The target was a bacterial STAS domain-containing protein. Its modelled binding site combined an N-terminal loop, loops within the domain and a helical surface near the C-terminus.

Target sequence: MLFIWFPFSNDVNNNSSILFGLFDEFLWVRCSGRGSFANSPTVKSLGDDYIASGGRLIVIDLETCSGIDSTFMGTLAGLSRRLLPIGGSVQIASPSERCLSALESLGLDALLSIEPPTAPWRGKVEQIRAALGTENAPSVHLDAKEQTLHVLNSHLTLSEMSEENEEKFRNVTDCLKEELERQNDQ

The binder was a nanobody (VHH), with this starting sequence: QVQLVESGGGLVQPGGSLRLSCAASGRTFLLYYMNWVRQPPGKGLEWVSGISAIDGDTTYADSVEGRFTIIRDNDKKMVYLQMTSLKTEDTAVYYCARTSILTLPMDYEGQGTQVTVSS

Backbone model:
Amino acid sequence: MLFIWFPFSNDVNNNSSILFGLFDEFLWVRCSGRGSFANSPTVKSLGDDYIASGGRLIVIDLETCSGIDSTFMGTLAGLSRRLLPIGGSVQIASPSERCLSALESLGLDALLSIEPPTAPWRGKVEQIRAALGTENAPSVHLDAKEQTLHVLNSHLTLSEMSEENEEKFRNVTDCLKEELERQNDQ
Amino acid sequence: QVQLVESGGGLVQPGGSLRLSCAASGRTFLLYYMNWVRQPPGKGLEWVSGISAIDGDTTYADSVEGRFTIIRDNDKKMVYLQMTSLKTEDTAVYYCARTSILTLPMDYEGQGTQVTVSS
Repeated sequence: MLFIWFPFSNDVNNNSSILFGLFDEFLWVRCSGRGSFANSPTVKSLGDDYIASGGRLIVIDLETCSGIDSTFMGTLAGLSRRLLPIGGSVQIASPSERCLSALESLGLDALLSIEPPTAPWRGKVEQIRAALGTENAPSVHLDAKEQTLHVLNSHLTLSEMSEENEEKFRNVTDCLKEELERQNDQ
Repeated sequence: QVQLVESGGGLVQPGGSLRLSCAASGRTFLLYYMNWVRQPPGKGLEWVSGISAIDGDTTYADSVEGRFTIIRDNDKKMVYLQMTSLKTEDTAVYYCARTSILTLPMDYEGQGTQVTVSS
């Protein structure tokens, strides 16, 4: 028996949740626990739907986020790159020191608006959080090829930001391209 | 494709330290979130710690945070669990397990390594 299912099979994000709310001027997405490859497709889907509906401002609430990985950060970078040319932005609310350090280590402080001093949600954060429901956003299920593309595109986006990022992720992006090729041969 | 071989277990007194090793193989090692799980005597499996391939980010069960450190060496395809301040409730068979970042779920293939913490 090569595979055993655990009750915590997605537990890299143990106790993680994605809550969201649509407000007049922005989409609010609250990540509790970890932001990672496991829940970044959900965040991308929320962002994609919002942008398609004409939305321009996405706020990622990290107050209760214990950590974020590079796939999650690449997802935010990808949304920001789509929004900036049309006058929108991705903003970060209440990042912990750990999350802020992670964003800065990949240069995302240049692409995302972290704690912007002028934002339509300033002074309203507690009201916004109280208005969110308790039910998690529907999880997005990607098949193996879709997930491979998601992770690869997230890291290609990060790699394009700087030479340092390109070097950091080169081995992983090479591995993902080879895996995608293997999946296509199936 | 990926084989996982655990080692480094043993008998240790409470308060002691121990370092577990997991040797992995296969070209796709970089695509796996690597985990330690454990099975205490007569109980089910419980997740202990995990580490990302891509950015090396780490997570820990509440019961071990601050005492255990997971470490990954992608060049050598090794995962380690540095355990300190060991307690009798840490007694278990420890398994190295993997979670594909592409397909899920978590799996393990090794025989595990026994850790016994007793006076």

Residues were numbered sequentially along each chain, rather than by an antibody convention. Each design made one swap in the template, the best sequence up to that point. All structures and binding effects were computed, not measured.

## Design 1: L102->G

With L102->G in the binder's third complementarity-determining region (CDR3), the predicted complex seemed more loosely bound. Neither version could be placed reliably on the target, so contacts offered no explanation. Glycine removes a hydrophobic side chain and adds flexibility, and either might have mattered.

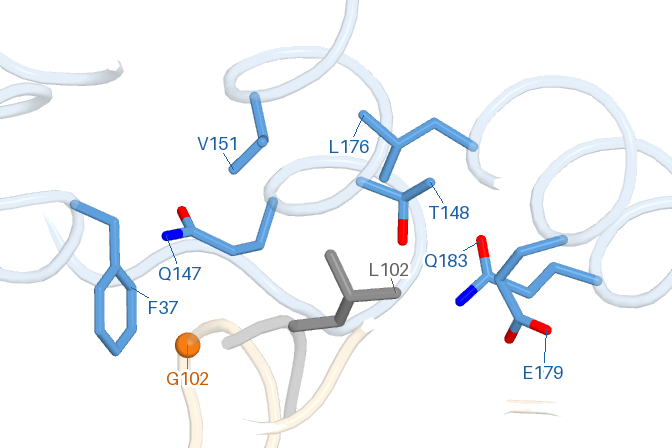
L102->G is shown with the old residue in gray, the new in orange and target residues, including T148 and V151, in blue. These views use one predicted model apiece and draw its polar contacts as dashes; the discussion ignores those that don't recur across predictions.

## Design 2: L31->V

With L31->V in CDR1, the binder's computed hold on the target loosened. Valine is shorter than leucine, but the binding geometry was too uncertain to identify a lost contact.

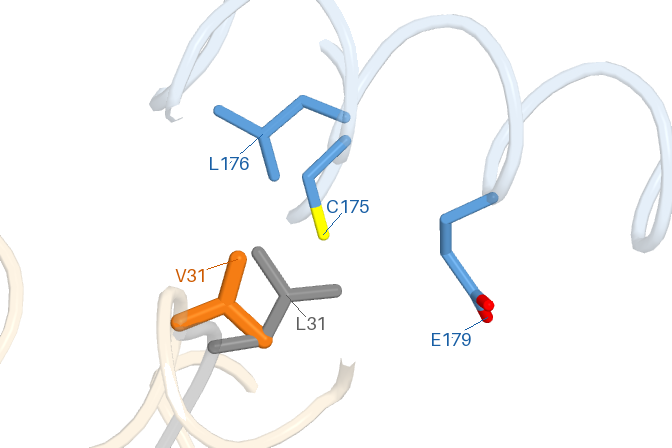
L31->V is shown with target C175, L176 and E179.

## Design 3: D55->H

The CDR2 variant D55->H was predicted to be affinity-lowering. A small acid gave way to a larger, mostly neutral ring, though neither model established what it faced.

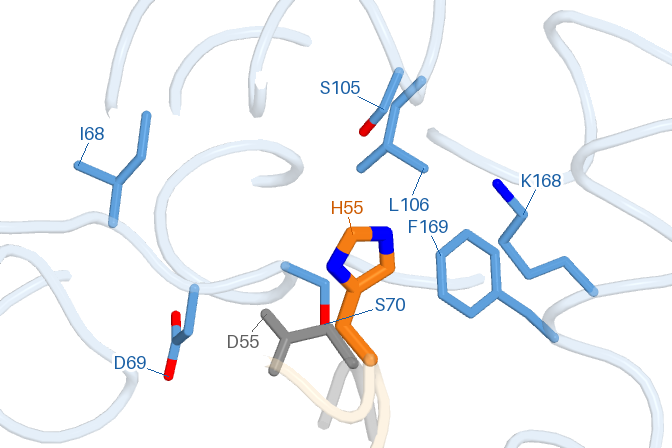
D55->H appears with target D69, S70 and F169.

## Design 4: L104->D

In the models, the CDR3 variant L104->D bound about as favorably as the template. The leucine's placement was uncertain, and the aspartate found no consistent partner on the target. The swap was not kept.

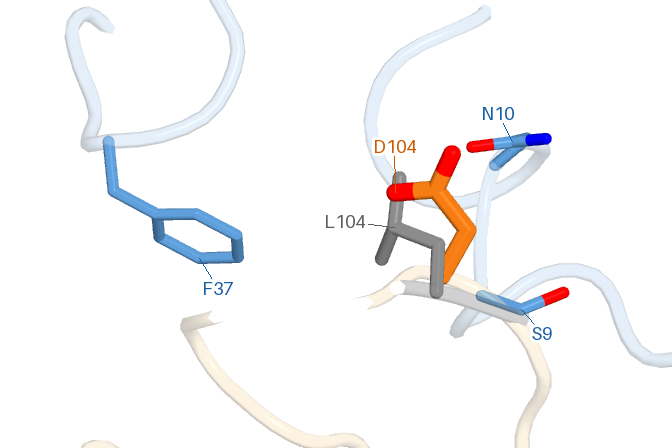
L104->D is drawn with target S9, N10 and F37.

## Design 5: I101->F

For I101->F in CDR3, predicted binding moved downward. The aromatic ring may have been too bulky, but neither version gave a dependable structure to support that inference. The starting sequence remained the template.

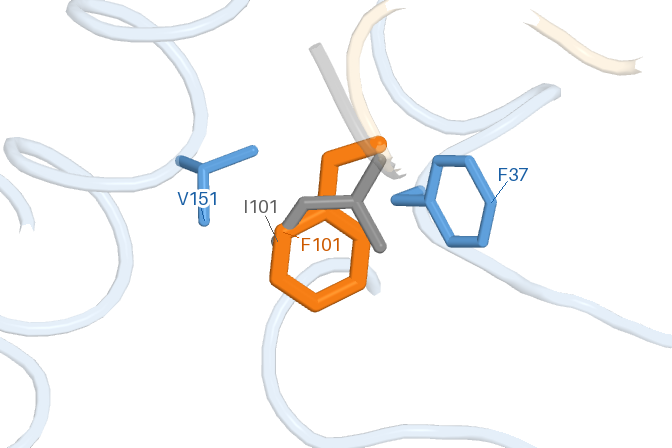
I101->F is shown with target F37 and V151.

## Design 6: T28->N

Predicted binding under T28->N in CDR1 was greatly improved. Whereas the template had no settled position on the target, this design did: binder N28 packed against target C175 and hydrogen-bonded to target E179. Asparagine's amide reaches farther than threonine's hydroxyl, which plausibly suited it to this helical acid. This design became the template.

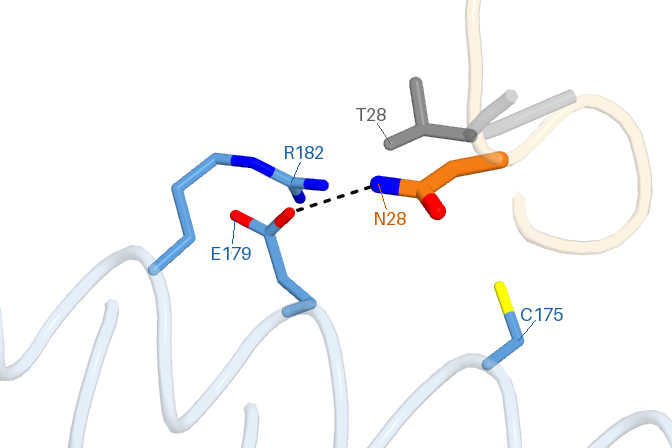
T28->N appears with target C175, E179 and R182.

## Design 7: R27->T

With R27->T in CDR1, the modelled complex appeared less tightly bound. Binder R27 had formed a salt bridge with target E179 and rested against target R182, despite their shared positive charge. Threonine made no lasting contact. New packing of binder L31 on target E179 and binder L102 on target Q147 apparently did not make up for the arginine.

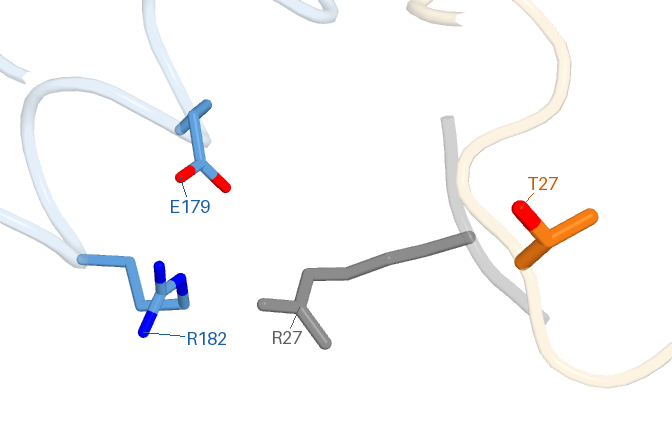
R27->T is drawn with target E179 and R182.

## Design 8: D107->N

With D107->N in CDR3, the binder's predicted grip weakened. Binder D107 had lain against target F6, whereas asparagine had no regular partner. Binder L45, W47 and Y108 gained packing near the target's N-terminus, but binder D55 lost its hydrogen bond to target S70 and drew away from the like-charged target D69. Since the swap largely preserved shape, removing the charge may have shifted the binder.

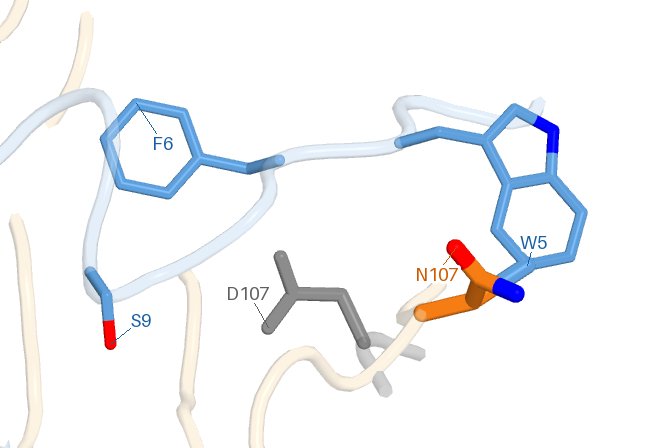
D107->N is shown with target W5, F6 and S9.

## Design 9: I54->V

The CDR2 variant I54->V was computed to lower affinity. Binder I54 had packed against target H155, F169 and V172; valine no longer reached H155, suggesting that it filled this patch less completely. Binder D55 also lost its hydrogen bond to target S70, and binder L102 its contact with target L176.

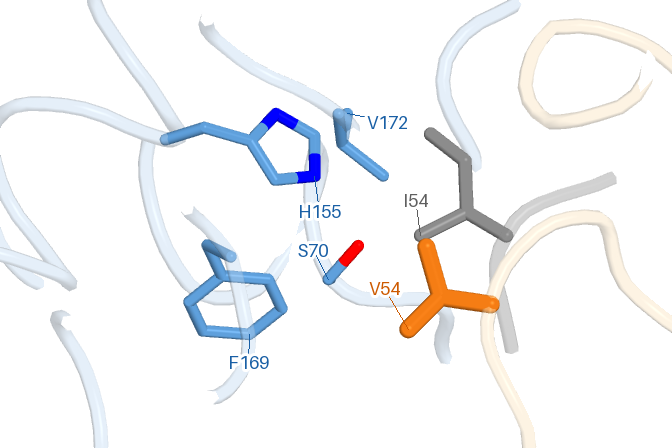
I54->V appears with target H155, F169 and V172.

## Design 10: D57->M

In the models, the CDR2 variant D57->M bound far less favorably than the template. Binder D57 had formed a salt bridge with target R34, and with methionine the binder could no longer be positioned reliably. A neutral side chain cannot supply that charge pairing, which probably helped anchor this template.

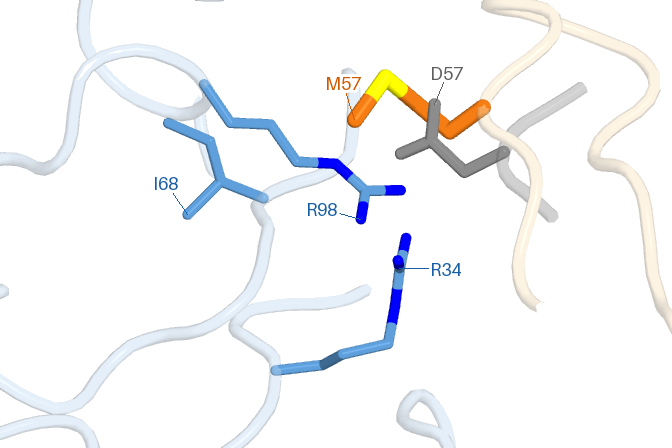
D57->M is drawn with target R34, I68 and R98.

## Design 11: R27->I

For R27->I in CDR1, computed binding declined. Isoleucine retained neither the arginine's salt bridge to target E179 nor its packing against target R182. Binder N28 also lost its contacts with target C175 and E179, and binder L30 left target V172. Together with the threonine result, this suggested that position 27 benefited from a long, positive side chain.

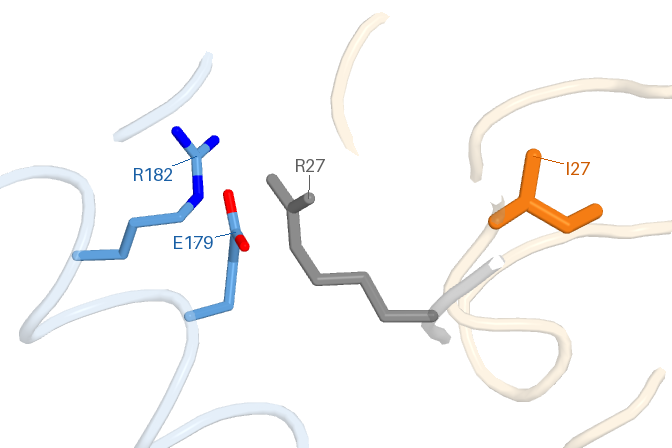
R27->I is shown with target E179 and R182.

## Design 12: Y33->E

Under Y33->E in CDR1, modelled binding was greatly strengthened. The tyrosine had packed against target V12; glutamate instead formed a salt bridge with target R34 and lay against target F37. Binder D57 lost its own bridge to R34, so the arginine effectively changed partners. Position 33 may have been the better place for that acid because it combined charge pairing with aromatic packing. This design became the template, with N28 retained.

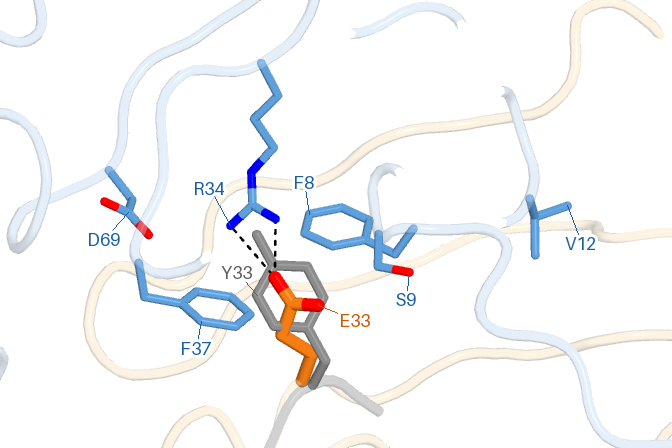
Y33->E appears with target V12, R34 and F37.

## Design 13: E33->F

With E33->F, the computed complex seemed looser. The glutamate's salt bridge to target R34 and packing against target F37 disappeared, and phenylalanine only grazed target S9. Although binder L45 gained contact with target I4, hydrophobic bulk appeared a poor substitute for the acid.

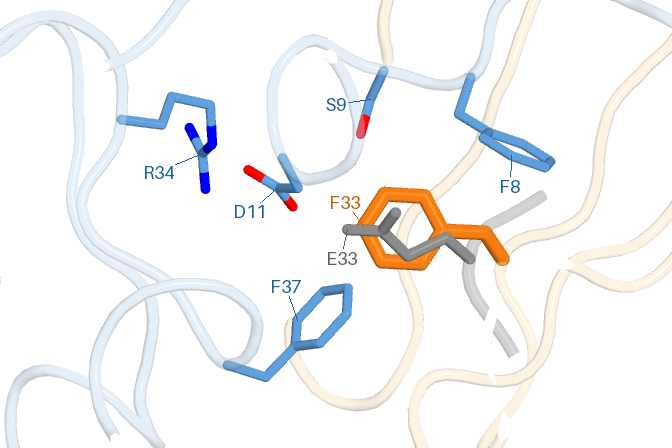
E33->F is drawn with target S9, R34 and F37.

## Design 14: D107->E

With D107->E in CDR3, the binder's predicted hold was essentially unchanged. In this template binder D107 had no persistent target contact, and glutamate merely brushed target F3 and W5. Set beside the asparagine result, this hinted that negative charge mattered more than length here. The template kept aspartate.

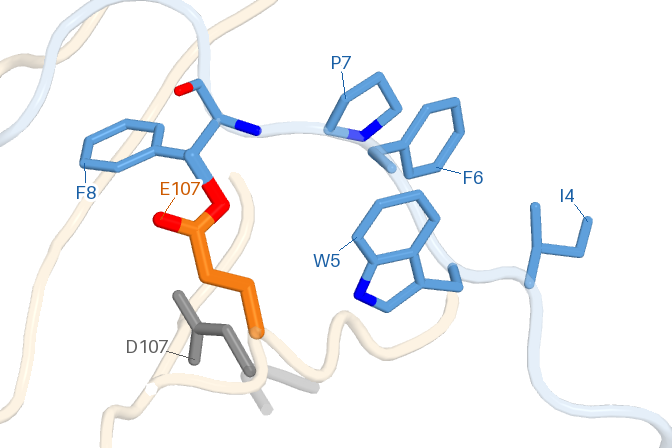
D107->E is shown with target I4, W5 and F6.

## Design 15: P105->K

The CDR3 variant P105->K was predicted to be affinity-enhancing. Neither proline nor lysine consistently touched the target, so direct contacts did not explain the gain. Elsewhere, binder L45 gained packing against target I4, and binder L104 against target Q147. Releasing proline's backbone constraint may have let the loop settle more closely. The swap joined N28 and E33 in the template.

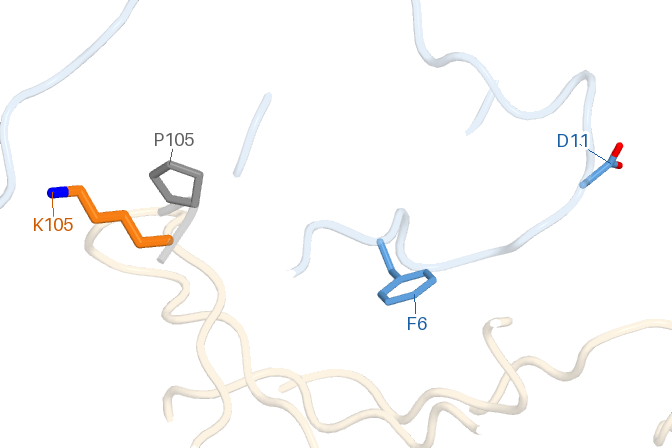
P105->K appears with target F6 and D11.

## Design 16: D57->P

In the modelled complex, the CDR2 variant D57->P bound less favorably than the template. Binder D57 now only skimmed target I68 and R98, and proline made no sustained contact. Nearby, binder D55 moved away from target D69 but lost its hydrogen bonding to the side chain and backbone of target S70. Proline may therefore have distorted CDR2, at a cost not repaid by a new hydrogen bond from binder S52 to target R34 or added packing by binder L102 and M106.

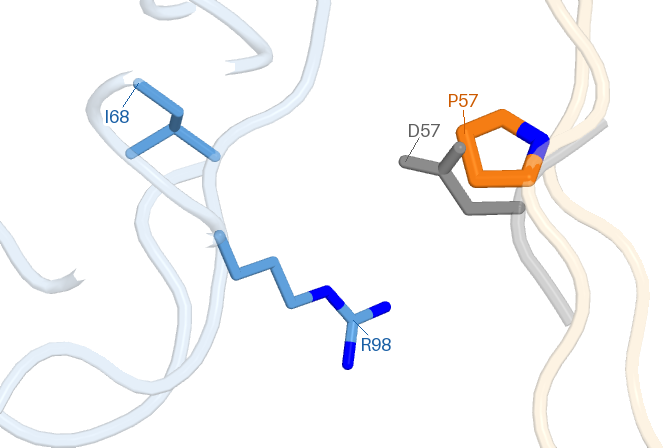
D57->P is drawn with target I68 and R98.

## Design 17: E33->Y

For the reversion E33->Y, the predicted direction of binding was downward. Glutamate had paired with target R34 and packed against target F8 and F37, whereas tyrosine returned to target V12. Among other shifts, binder D57 regained its salt bridge to R34, while binder L30 and V37 lost packing. This again suggested that R34 was better served from position 33.

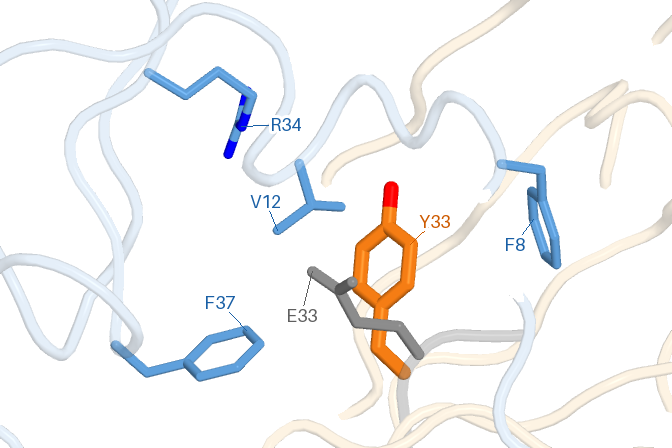
E33->Y is shown with target F8, V12, R34 and F37.

## The final design and the target's preferences

Design 15 ranked best overall. It carried T28->N, Y33->E and P105->K, and was predicted to bind far better than the starting nanobody.

Final sequence: QVQLVESGGGLVQPGGSLRLSCAASGRNFLLYEMNWVRQPPGKGLEWVSGISAIDGDTTYADSVEGRFTIIRDNDKKMVYLQMTSLKTEDTAVYYCARTSILTLKMDYEGQGTQVTVSS

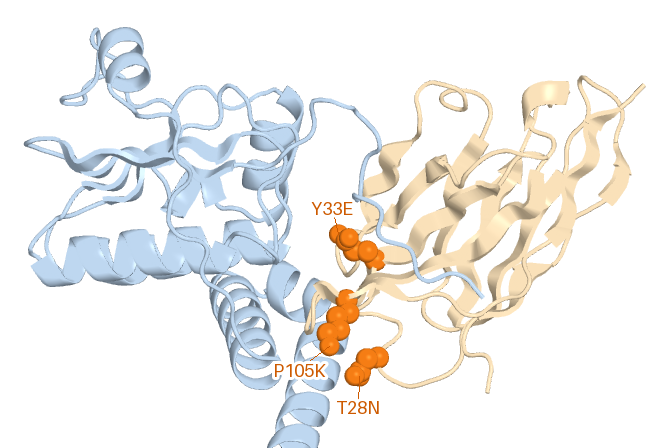
The final complex is shown with the target in pale blue, the binder in pale orange and the side chains that differ from the start as orange spheres.

The predictions favored polar partners for the target's charged residues. Target E179 was best met by a long, positive side chain at binder position 27 and a hydrogen-bonding amide at 28, and target R34 by glutamate at 33. Aspartate was preferred at binder 55, where it hydrogen-bonded to target S70 despite the nearby target D69, and at 57, even after its salt bridge had gone.

Hydrophobic side chains carried much of the remaining interface. Binder L30, L31, I54 and L102 covered the target's C-terminal helical surface, while binder I101 and L104 met target F37. Binder V37, L45, W47, M106 and Y108 held the target's N-terminal loop, although none of these was varied.

The predictions also favored lysine over proline at binder 105 and an acid at 107, probably for indirect reasons. They argued against shortening the hydrophobic residues at 31, 54 and 102, and against aromatic rings at 33, 55 and 101, short neutral residues at 27, and methionine or proline at 57.